The binder covers a varied stretch of its target, an acyl-CoA thioesterase from a Gammaproteobacteria bacterium. This surface includes the edge of a β-sheet, a hydrophobic patch beside it and the surrounding loops.

Target sequence: MEIARIRLLEAVGLPLAELKRRGFAPVLRSTSIDYKKPLQLGDSVETELWISSLSRIAATMQIRFYRDGRELVASGFQKGLFVSLKTERPYRLSPQEYALFESYLRETADSDREAQATV

Starting binder, a 94-residue minibinder: MSEEFLKKLQKKLESFAKSVGKGDASAEVRDNDDGTLTITMDIVFKDGSARLKIKMKIDAKNLTPEEEKLRKEIIERTAEQLAKIFVKLIIANN

Here is the predicted structure of the unmutated complex.
């Protein structure tokens, strides 16, 4: 896993212009994968991704791998630390920044609940 | 997402999948029109193939061109990370 690609671990759909304008980005701190069932050639694997926690300094993305859309074969998460692009030190979101990001995540979750209801 | 972006992303992910799988591969990127994007990669190994399907949320709207560019980069890099993990899972079990 290349470090440069890890540095762009996403807190999906947050106000991206604000991240870039304010000069910080999430940087991958850790990745954990738990292999629950062996994957084999011929398998079709689907993934689910979502942000499960947000703090003023970090975000966690959950990862799930399903075979045939229902059988959980692997699970994991990636933790990203907010880092100043200028100083390369931890960046702490202001209360205003946190509220903005949290609000966006809530809107996304509400959209998911509505989409599930129609399916 | 524009059709042009989807095509560019698809070609880039196909090339990446060939690289990590060290063989033939294909990729398809579809905007589902429900605020989600589906990426499908078929990766060919020596003794068969396997399919990775990634569904991402892309439902943020009214993005500026700069925000859209950043979102595209995040989508691309997330898909690449998942493909690497997927290939390692297949190799480790075979």
């Amino acid at each position: 896993m290349e470090i440069a690609r890890i540095r762009l671990l996403e807190a999906v759909g947050l106000p991206l212009a604000e991240l870039k304008r304010r000069g910080f980005a999430p940087v991958l701190r850790s990745t954990s994968i738990d292999y629950k069932k062996p994957l084999q050639l011929g398998d079709s694997v689907e993934t689910e991704l979502w942000i499960s926690s947000l703090s003023r300094i970090a975000a966690t993305m959950q990862i799930r791998f399903y075979r045939d859309g229902r059988e959980l074969v692997a699970s994991g998460f990636q933790k990203g630390l907010f880092v100043s692009l200028k100083t390369e030190r931890p960046y702490r979101l202001s209360p205003q920044e946190y509220a903005l990001f949290e609000s966006y995540l809530r809107e996304t979750a509400d959209s998911d609940r509505e989409a599930q209801a129609t399916v | 997402m524009s059709e042009e972006f989807l095509k560019k992303l698809q070609k880039k992910l196909e090339s990446f999948a060939k690289s990590v799988g060290k063989g033939d591969a294909s990729a398809e990127v579809r905007d589902n029109d429900d605020g989600t994007l589906t990426i499908t990669m078929d990766i060919v190994f020596k003794d068969g193939s396997a399919r990775l399907k990634i569904k991402m949320k892309i439902d943020a709207k009214n993005l500026t061109p700069e925000e859209e560019k950043l979102r595209k980069e995040i989508i691309e890099r997330t898909a690449e990370q998942l493909a690497k993990i997927f290939v390692k899972l297949i190799i480790a079990n075979n």

At the start, the binder's third strand pairs with the backbone of target Gly42, Asp43, Val45 and Thr47, while its second helix lies against target Ile33, Tyr35, Leu39, Leu49 and Phe65. Every structure and effect on binding here is computed, not measured. Each design changes the template, meaning the best binder so far.

## Design 1: Position 71

Could lysine in place of Arg71 weaken the interaction with the target?

Result: Unlikely; it is predicted to stay similar. Both positive side chains, on the second helix, only graze target Leu16. The binder shifts and its Gln81 loses a hydrogen bond to target Gln78, at no evident cost. The template stays.

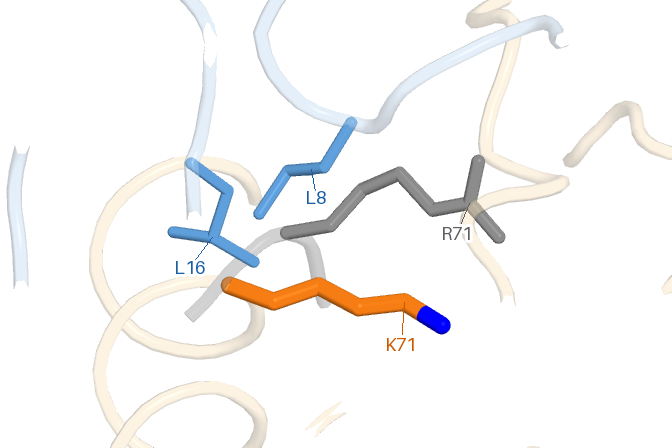
Lysine (orange) in place of Arg71 (gray), with target Leu8 and Leu16 in blue. The close-ups each come from a single predicted structure, whose polar contacts are dashed; the description keeps to bonds found in a majority of the models.

## Design 2: Histidine at 81

Does histidine in place of Gln81 weaken or strengthen the association?

Result: Neither, by prediction. Histidine makes the same hydrogen bond from the second helix to target Gln78, so one polar side chain seems to stand in for the other. The template keeps glutamine.

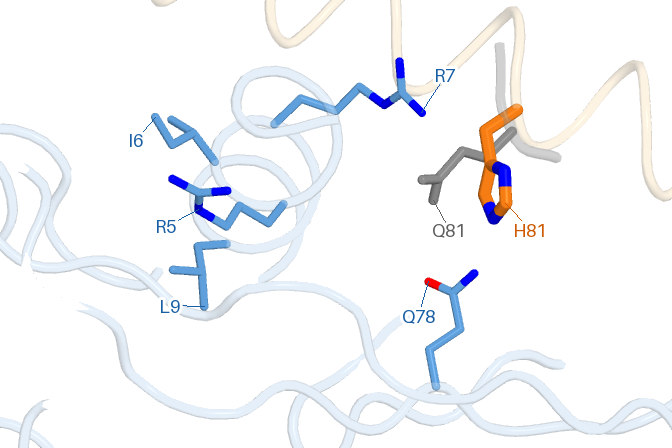
Histidine in place of Gln81, with target Arg5, Ile6, Arg7, Leu9 and Gln78.

## Design 3: Leucine at 81

What is the expected affinity change with leucine in place of Gln81?

Result: A decrease. The binder can no longer be placed reliably, and the change is dropped. Leucine's side chain cannot hydrogen-bond to target Gln78, but Design 1 loses that bond harmlessly, so the position may simply prefer a polar residue.

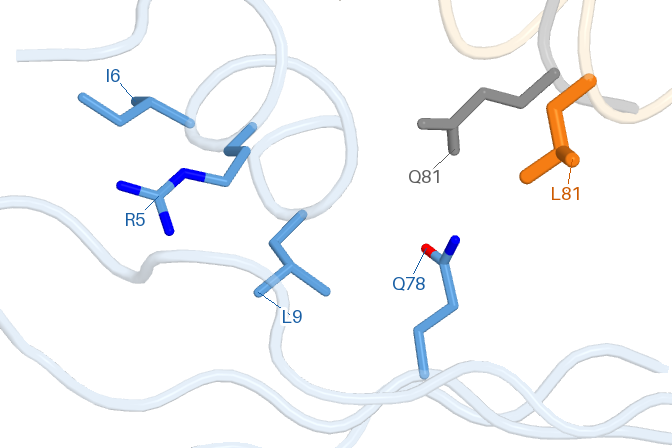
Leucine in place of Gln81, with target Arg5, Ile6, Leu9 and Gln78.

## Design 4: Positions 16, 57 and 94

Could tryptophan in place of Phe16, isoleucine in place of Lys57 and leucine in place of Asn94 weaken the interaction?

Result: Yes, weaker binding is predicted, and the template stays. The binder's placement becomes uncertain. In the template, Phe16 on the first helix has no stable target contact, and the terminal Asn94 only brushes the target. Lys57, on the third strand, touches target Thr108 and forms a salt bridge with Asp112. Removing its charge may hurt, though the changes cannot be separated.

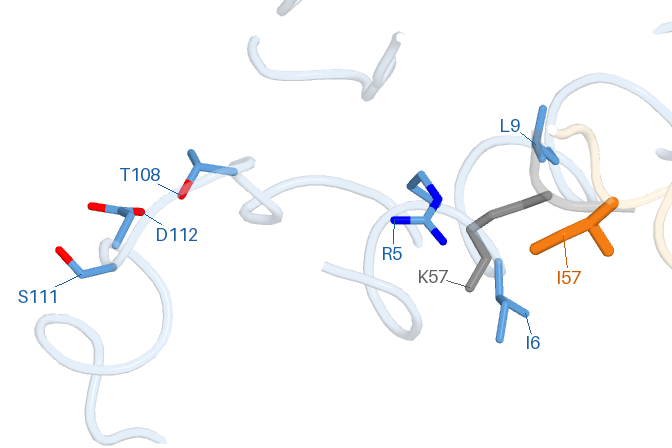
Isoleucine in place of Lys57, with target residues including Thr108, Ser111 and Asp112.

## Design 5: Positions 53, 74 and 90

Do arginine in place of Lys53, valine in place of Ile74 and valine in place of Ile90 weaken or strengthen the association?

Result: They are predicted to weaken it and are not kept. In the template, Lys53 pairs with the backbone of target Val45 and Thr47, Ile74 lightly touches target Leu8, Glu10 and Leu16, and Ile90 rests on target Leu39. The shorter valines may loosen the helix's packing, but no dependable arrangement emerges to confirm that.

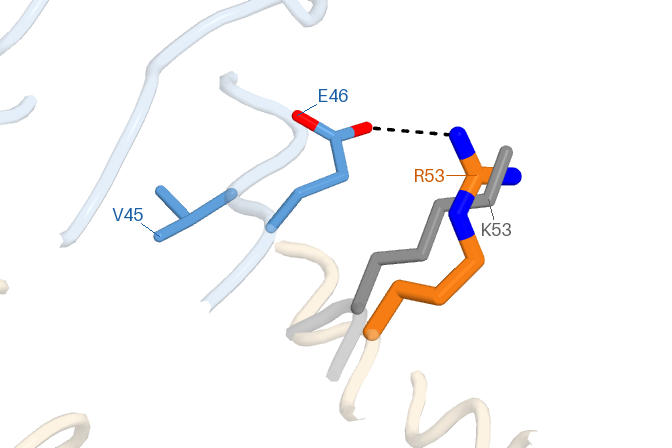
Arginine in place of Lys53, with target Val45 and Glu46.

## Design 6: Position 67

What is the expected affinity change with aspartate in place of Glu67?

Result: An increase, making this the new template. Early in the second helix, aspartate retains glutamate's contact with target Ala17 and adds a salt bridge to target Lys20. The binder shifts, bringing its Leu70 onto that lysine and its Ile74 onto target Ala11, while its Gln81 gives up the hydrogen bond. The shorter acid may position its charge better.

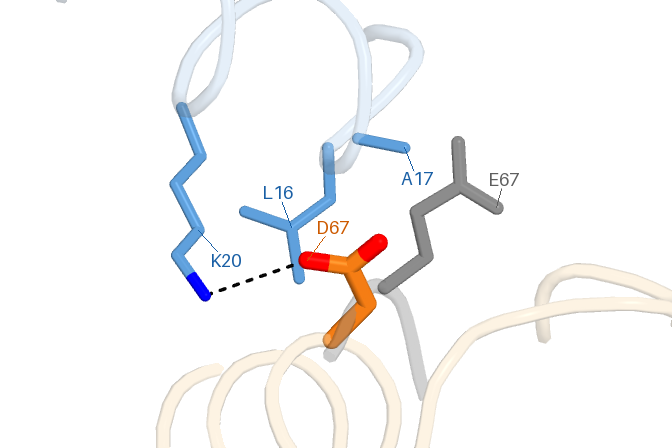
Aspartate in place of Glu67, with target Leu16, Ala17 and Lys20.

## Design 7: Position 89

Could methionine in place of Leu89 weaken the interaction?

Result: Unlikely; it is predicted to strengthen it, and the change joins the template. Near the end of the second helix, both residues nestle against target Tyr35, Leu39, Phe65 and Ala74. Flexible, unbranched methionine may fit this hydrophobic pocket better, though the unchanged partners don't show it. Elsewhere, binder Asp59 gains packing and a hydrogen bond with target Leu16, while binder Leu70 and Ile74 leave target Lys20 and Leu16, respectively.

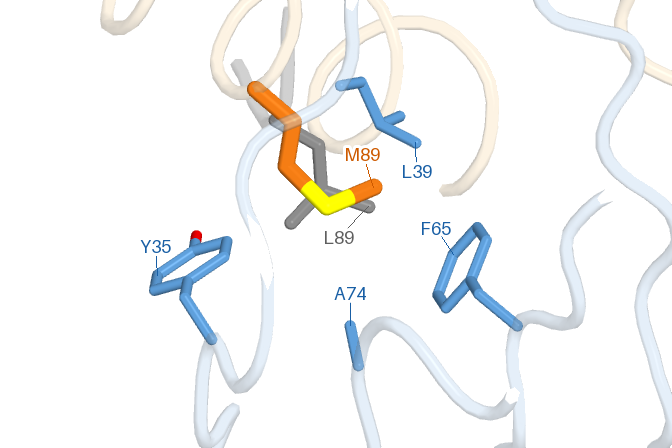
Methionine in place of Leu89, with target Tyr35, Leu39, Phe65 and Ala74.

## Design 8: Position 90

Does glutamine in place of Ile90 weaken or strengthen the association?

Result: It greatly weakens the modelled association, so isoleucine stays. Ile90 sits against target Leu39, whereas the variant finds no convincing position on the target. A polar amide is probably a poor partner for that oily side chain.

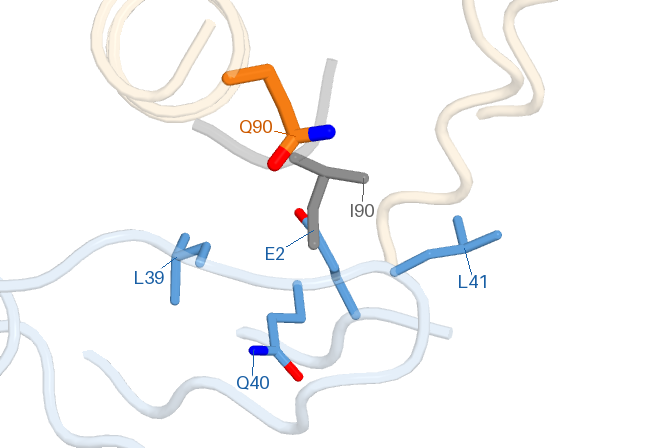
Glutamine in place of Ile90, with target Glu2, Leu39, Gln40 and Leu41.

## Design 9: Position 59

What is the expected affinity change with tryptophan in place of Asp59?

Result: A decrease, and the template stands. From a binder loop, Asp59 touches target Pro15 and Leu16 and hydrogen-bonds to the latter's backbone. Tryptophan instead spreads over target Ala11, Val12, Gly13 and Pro15. Its broad ring apparently fails to make up for the small acid's polar fit.

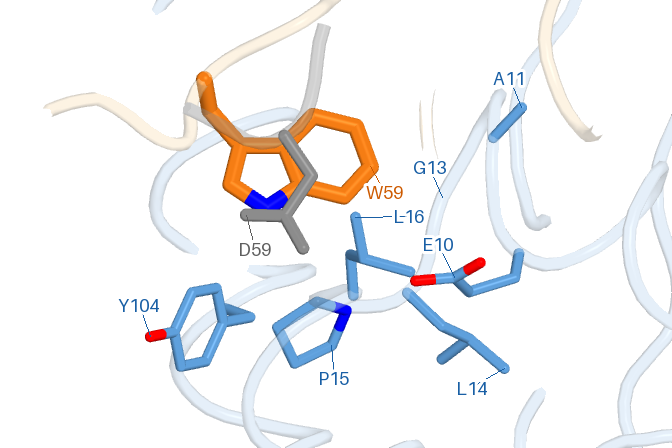
Tryptophan in place of Asp59, with target residues including Ala11, Gly13, Pro15 and Leu16.

## Design 10: Positions 59 and 66

Could glutamate in place of Asp59 and aspartate in place of Glu66 weaken the interaction?

Result: Yes, the predicted loss is large, and neither is kept. The variant has no trustworthy placement. Both changes preserve charge, which points to length: glutamate may overshoot the backbone of target Leu16. Binder Glu66, on the second helix, only skims target Lys20, but shortening it could also matter.

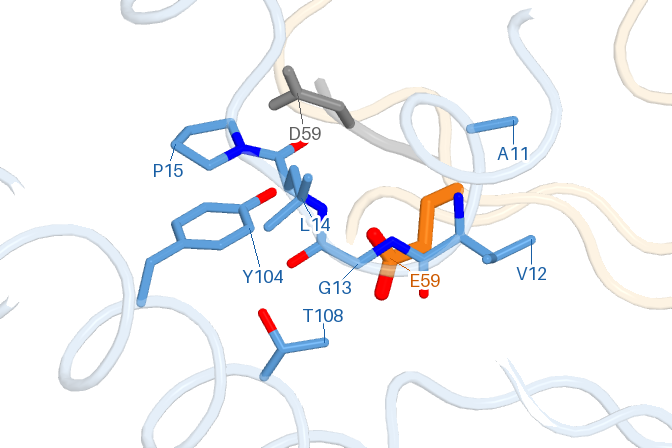
Glutamate in place of Asp59, overlaid on the template's pose, with target residues including Gly13, Leu14 and Pro15.

## Design 11: Positions 74 and 94

Do phenylalanine in place of Ile74 and tyrosine in place of Asn94 weaken or strengthen the association?

Result: They weaken it in the prediction, leaving the template unchanged. Position 74 keeps target Ala11 and trades Glu10 for Leu16, while the tyrosine hardly reaches target Leu41. Binder Lys57 also loses its salt bridge to target Asp112. The aromatic rings seem to add bulk with little useful packing.

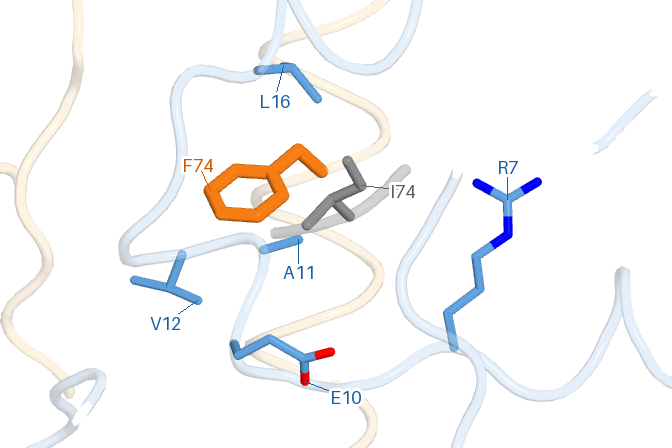
Phenylalanine in place of Ile74, with target Arg7, Glu10, Ala11, Val12 and Leu16.

## Design 12: Positions 59, 85 and 89

What is the expected affinity change with glycine in place of Asp59, valine in place of Ile85 and threonine in place of Met89?

Result: A decrease, so none carries forward. Glycine lets go of target Pro15 and Leu16, and valine keeps target Phe65 but loses Ile33. Threonine gains a hydrogen bond to target Tyr35 but no longer reaches Phe65 or Ala74. The binder shifts, exchanging other contacts too. The smaller side chains plausibly leave the hydrophobic patch underfilled.

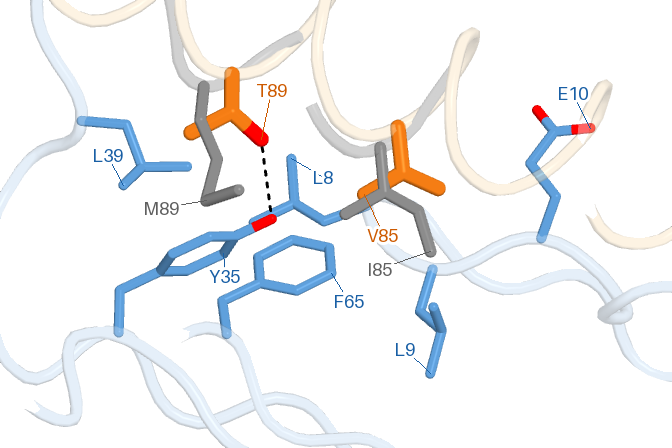
Threonine in place of Met89 and valine in place of Ile85, with the old binder overlaid on the new pose near target Tyr35, Leu39 and Phe65.

## Design 13: Positions 57 and 80

Could proline in place of Lys57 and glutamine in place of Glu80 weaken the interaction?

Result: Unlikely; stronger binding is predicted, and both enter the template. Position 57 leaves target Val12, Thr108 and Asp112 for Tyr104, whose aromatic ring is a natural partner for proline. Position 80, on the second helix, makes no lasting contact either way.

The binder also shifts. Its Leu63 meets target Leu100, its Glu66 backbone hydrogen-bonds to target Arg22, and its Asp67 switches its salt bridge from target Lys20 to Arg22. These gains may outweigh the losses, which include binder Asp59's hold on target Leu16, though neither change can be credited alone.

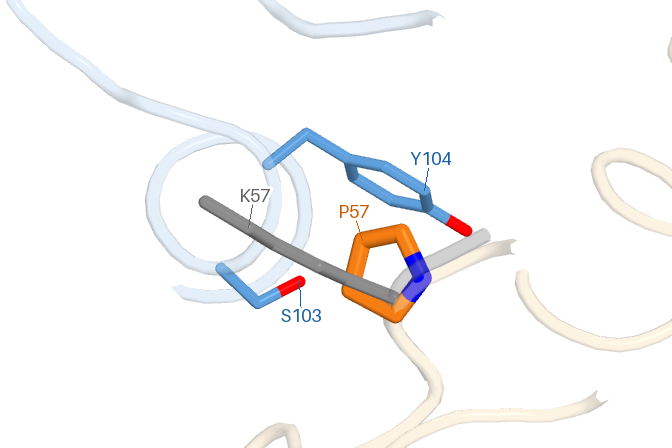
Proline in place of Lys57, with the old binder overlaid on the new pose near target Ser103 and Tyr104.

## Design 14: Positions 55, 71 and 77

Do isoleucine in place of Lys55, lysine in place of Arg71 and isoleucine in place of Arg77 weaken or strengthen the association?

Result: They strengthen the modelled association, and this becomes the template. On the third strand, position 55 goes from grazing target Thr47 to resting on Glu46. On the second helix, position 71 stays against target Leu100, while 77 keeps target Leu16 and swaps Leu14 for Pro26, nonpolar surroundings that probably suit isoleucine better than arginine. Among other adjustments, binder Leu70 gains target Arg22 and Phe24. Each change's share is unknown.

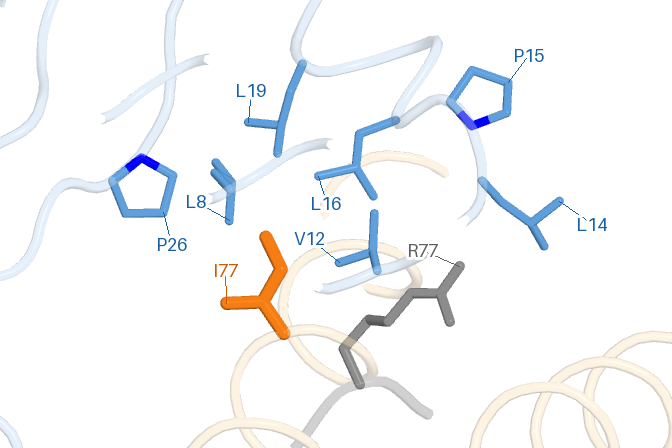
Isoleucine in place of Arg77, with target residues including Leu14, Leu16, Leu19 and Pro26.

## Design 15: Positions 73, 76 and 80

What is the expected affinity change with lysine in place of Glu73, glutamine in place of Glu76 and valine in place of Gln80?

Result: A large decrease, and the template stays. Binder Glu73 hydrogen-bonds to the backbone of target Ala17, Glu18 and Leu19, the start of a helix, where exposed NH groups welcome a negative charge. Lysine cannot accept those bonds and touches only target Pro15. Binder positions 76 and 80 have no steady contact before or after, so the charge reversal is the likeliest cause, though it is not tested alone.

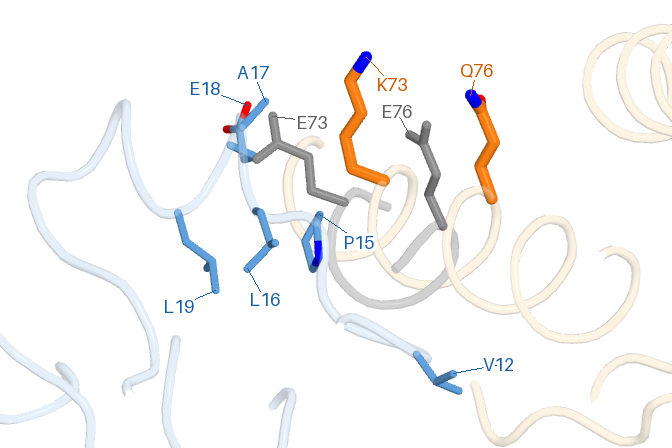
Lysine in place of Glu73 and glutamine in place of Glu76, with target Val12 and Pro15 through Leu19.

## Design 16: Position 58

Could proline in place of Ile58 weaken the interaction?

Result: Unlikely; it is expected to stay similar. This loop position exchanges a faint touch on target Tyr104 for one on Ser103, suggesting that it is peripheral. Binder Lys53 gains a backbone hydrogen bond to target Thr47, and binder Asp67 reaches target Leu100, without evident benefit. The template is unchanged.

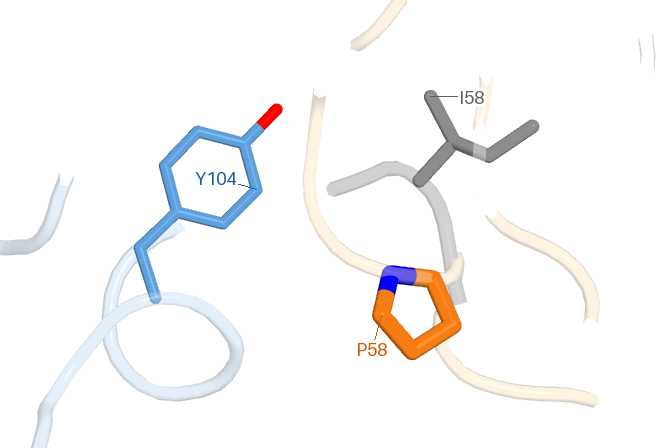
Proline in place of Ile58, with target Tyr104.

## What this target wants

The best binder is Design 14, with a confidently modelled interface and far better predicted binding than the start. It carries Ile55, Pro57, Asp67, Lys71, Ile77, Gln80 and Met89.

Final sequence: MSEEFLKKLQKKLESFAKSVGKGDASAEVRDNDDGTLTITMDIVFKDGSARLKIIMPIDAKNLTPEDEKLKKEIIEITAQQLAKIFVKMIIANN

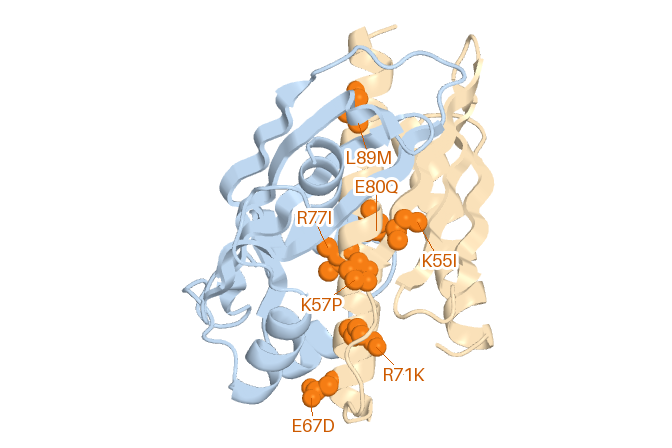
The final complex, with the target pale blue, the binder pale orange and side chains that differ from the start as orange spheres.

The predictions favor a binder that pairs with the target's sheet through the backbone of positions 49, 51 and 53, and covers the adjoining patch with hydrophobic side chains at 82, 85, 86, 89 and 90. Methionine is preferred at 89 and isoleucine at 90. Earlier in that helix, they favor acids: aspartate at 67 beside target Arg22, and glutamate at 73 capping a target helix. Nonpolar residues at 55, 57 and 77 also look useful, although that evidence comes from combined changes.

They argue against leucine at 81, glutamine at 90 and tryptophan at 59. Less directly, they also discourage other replacements for binder Asp59, smaller side chains at 85 and 89, and a positive charge at 73.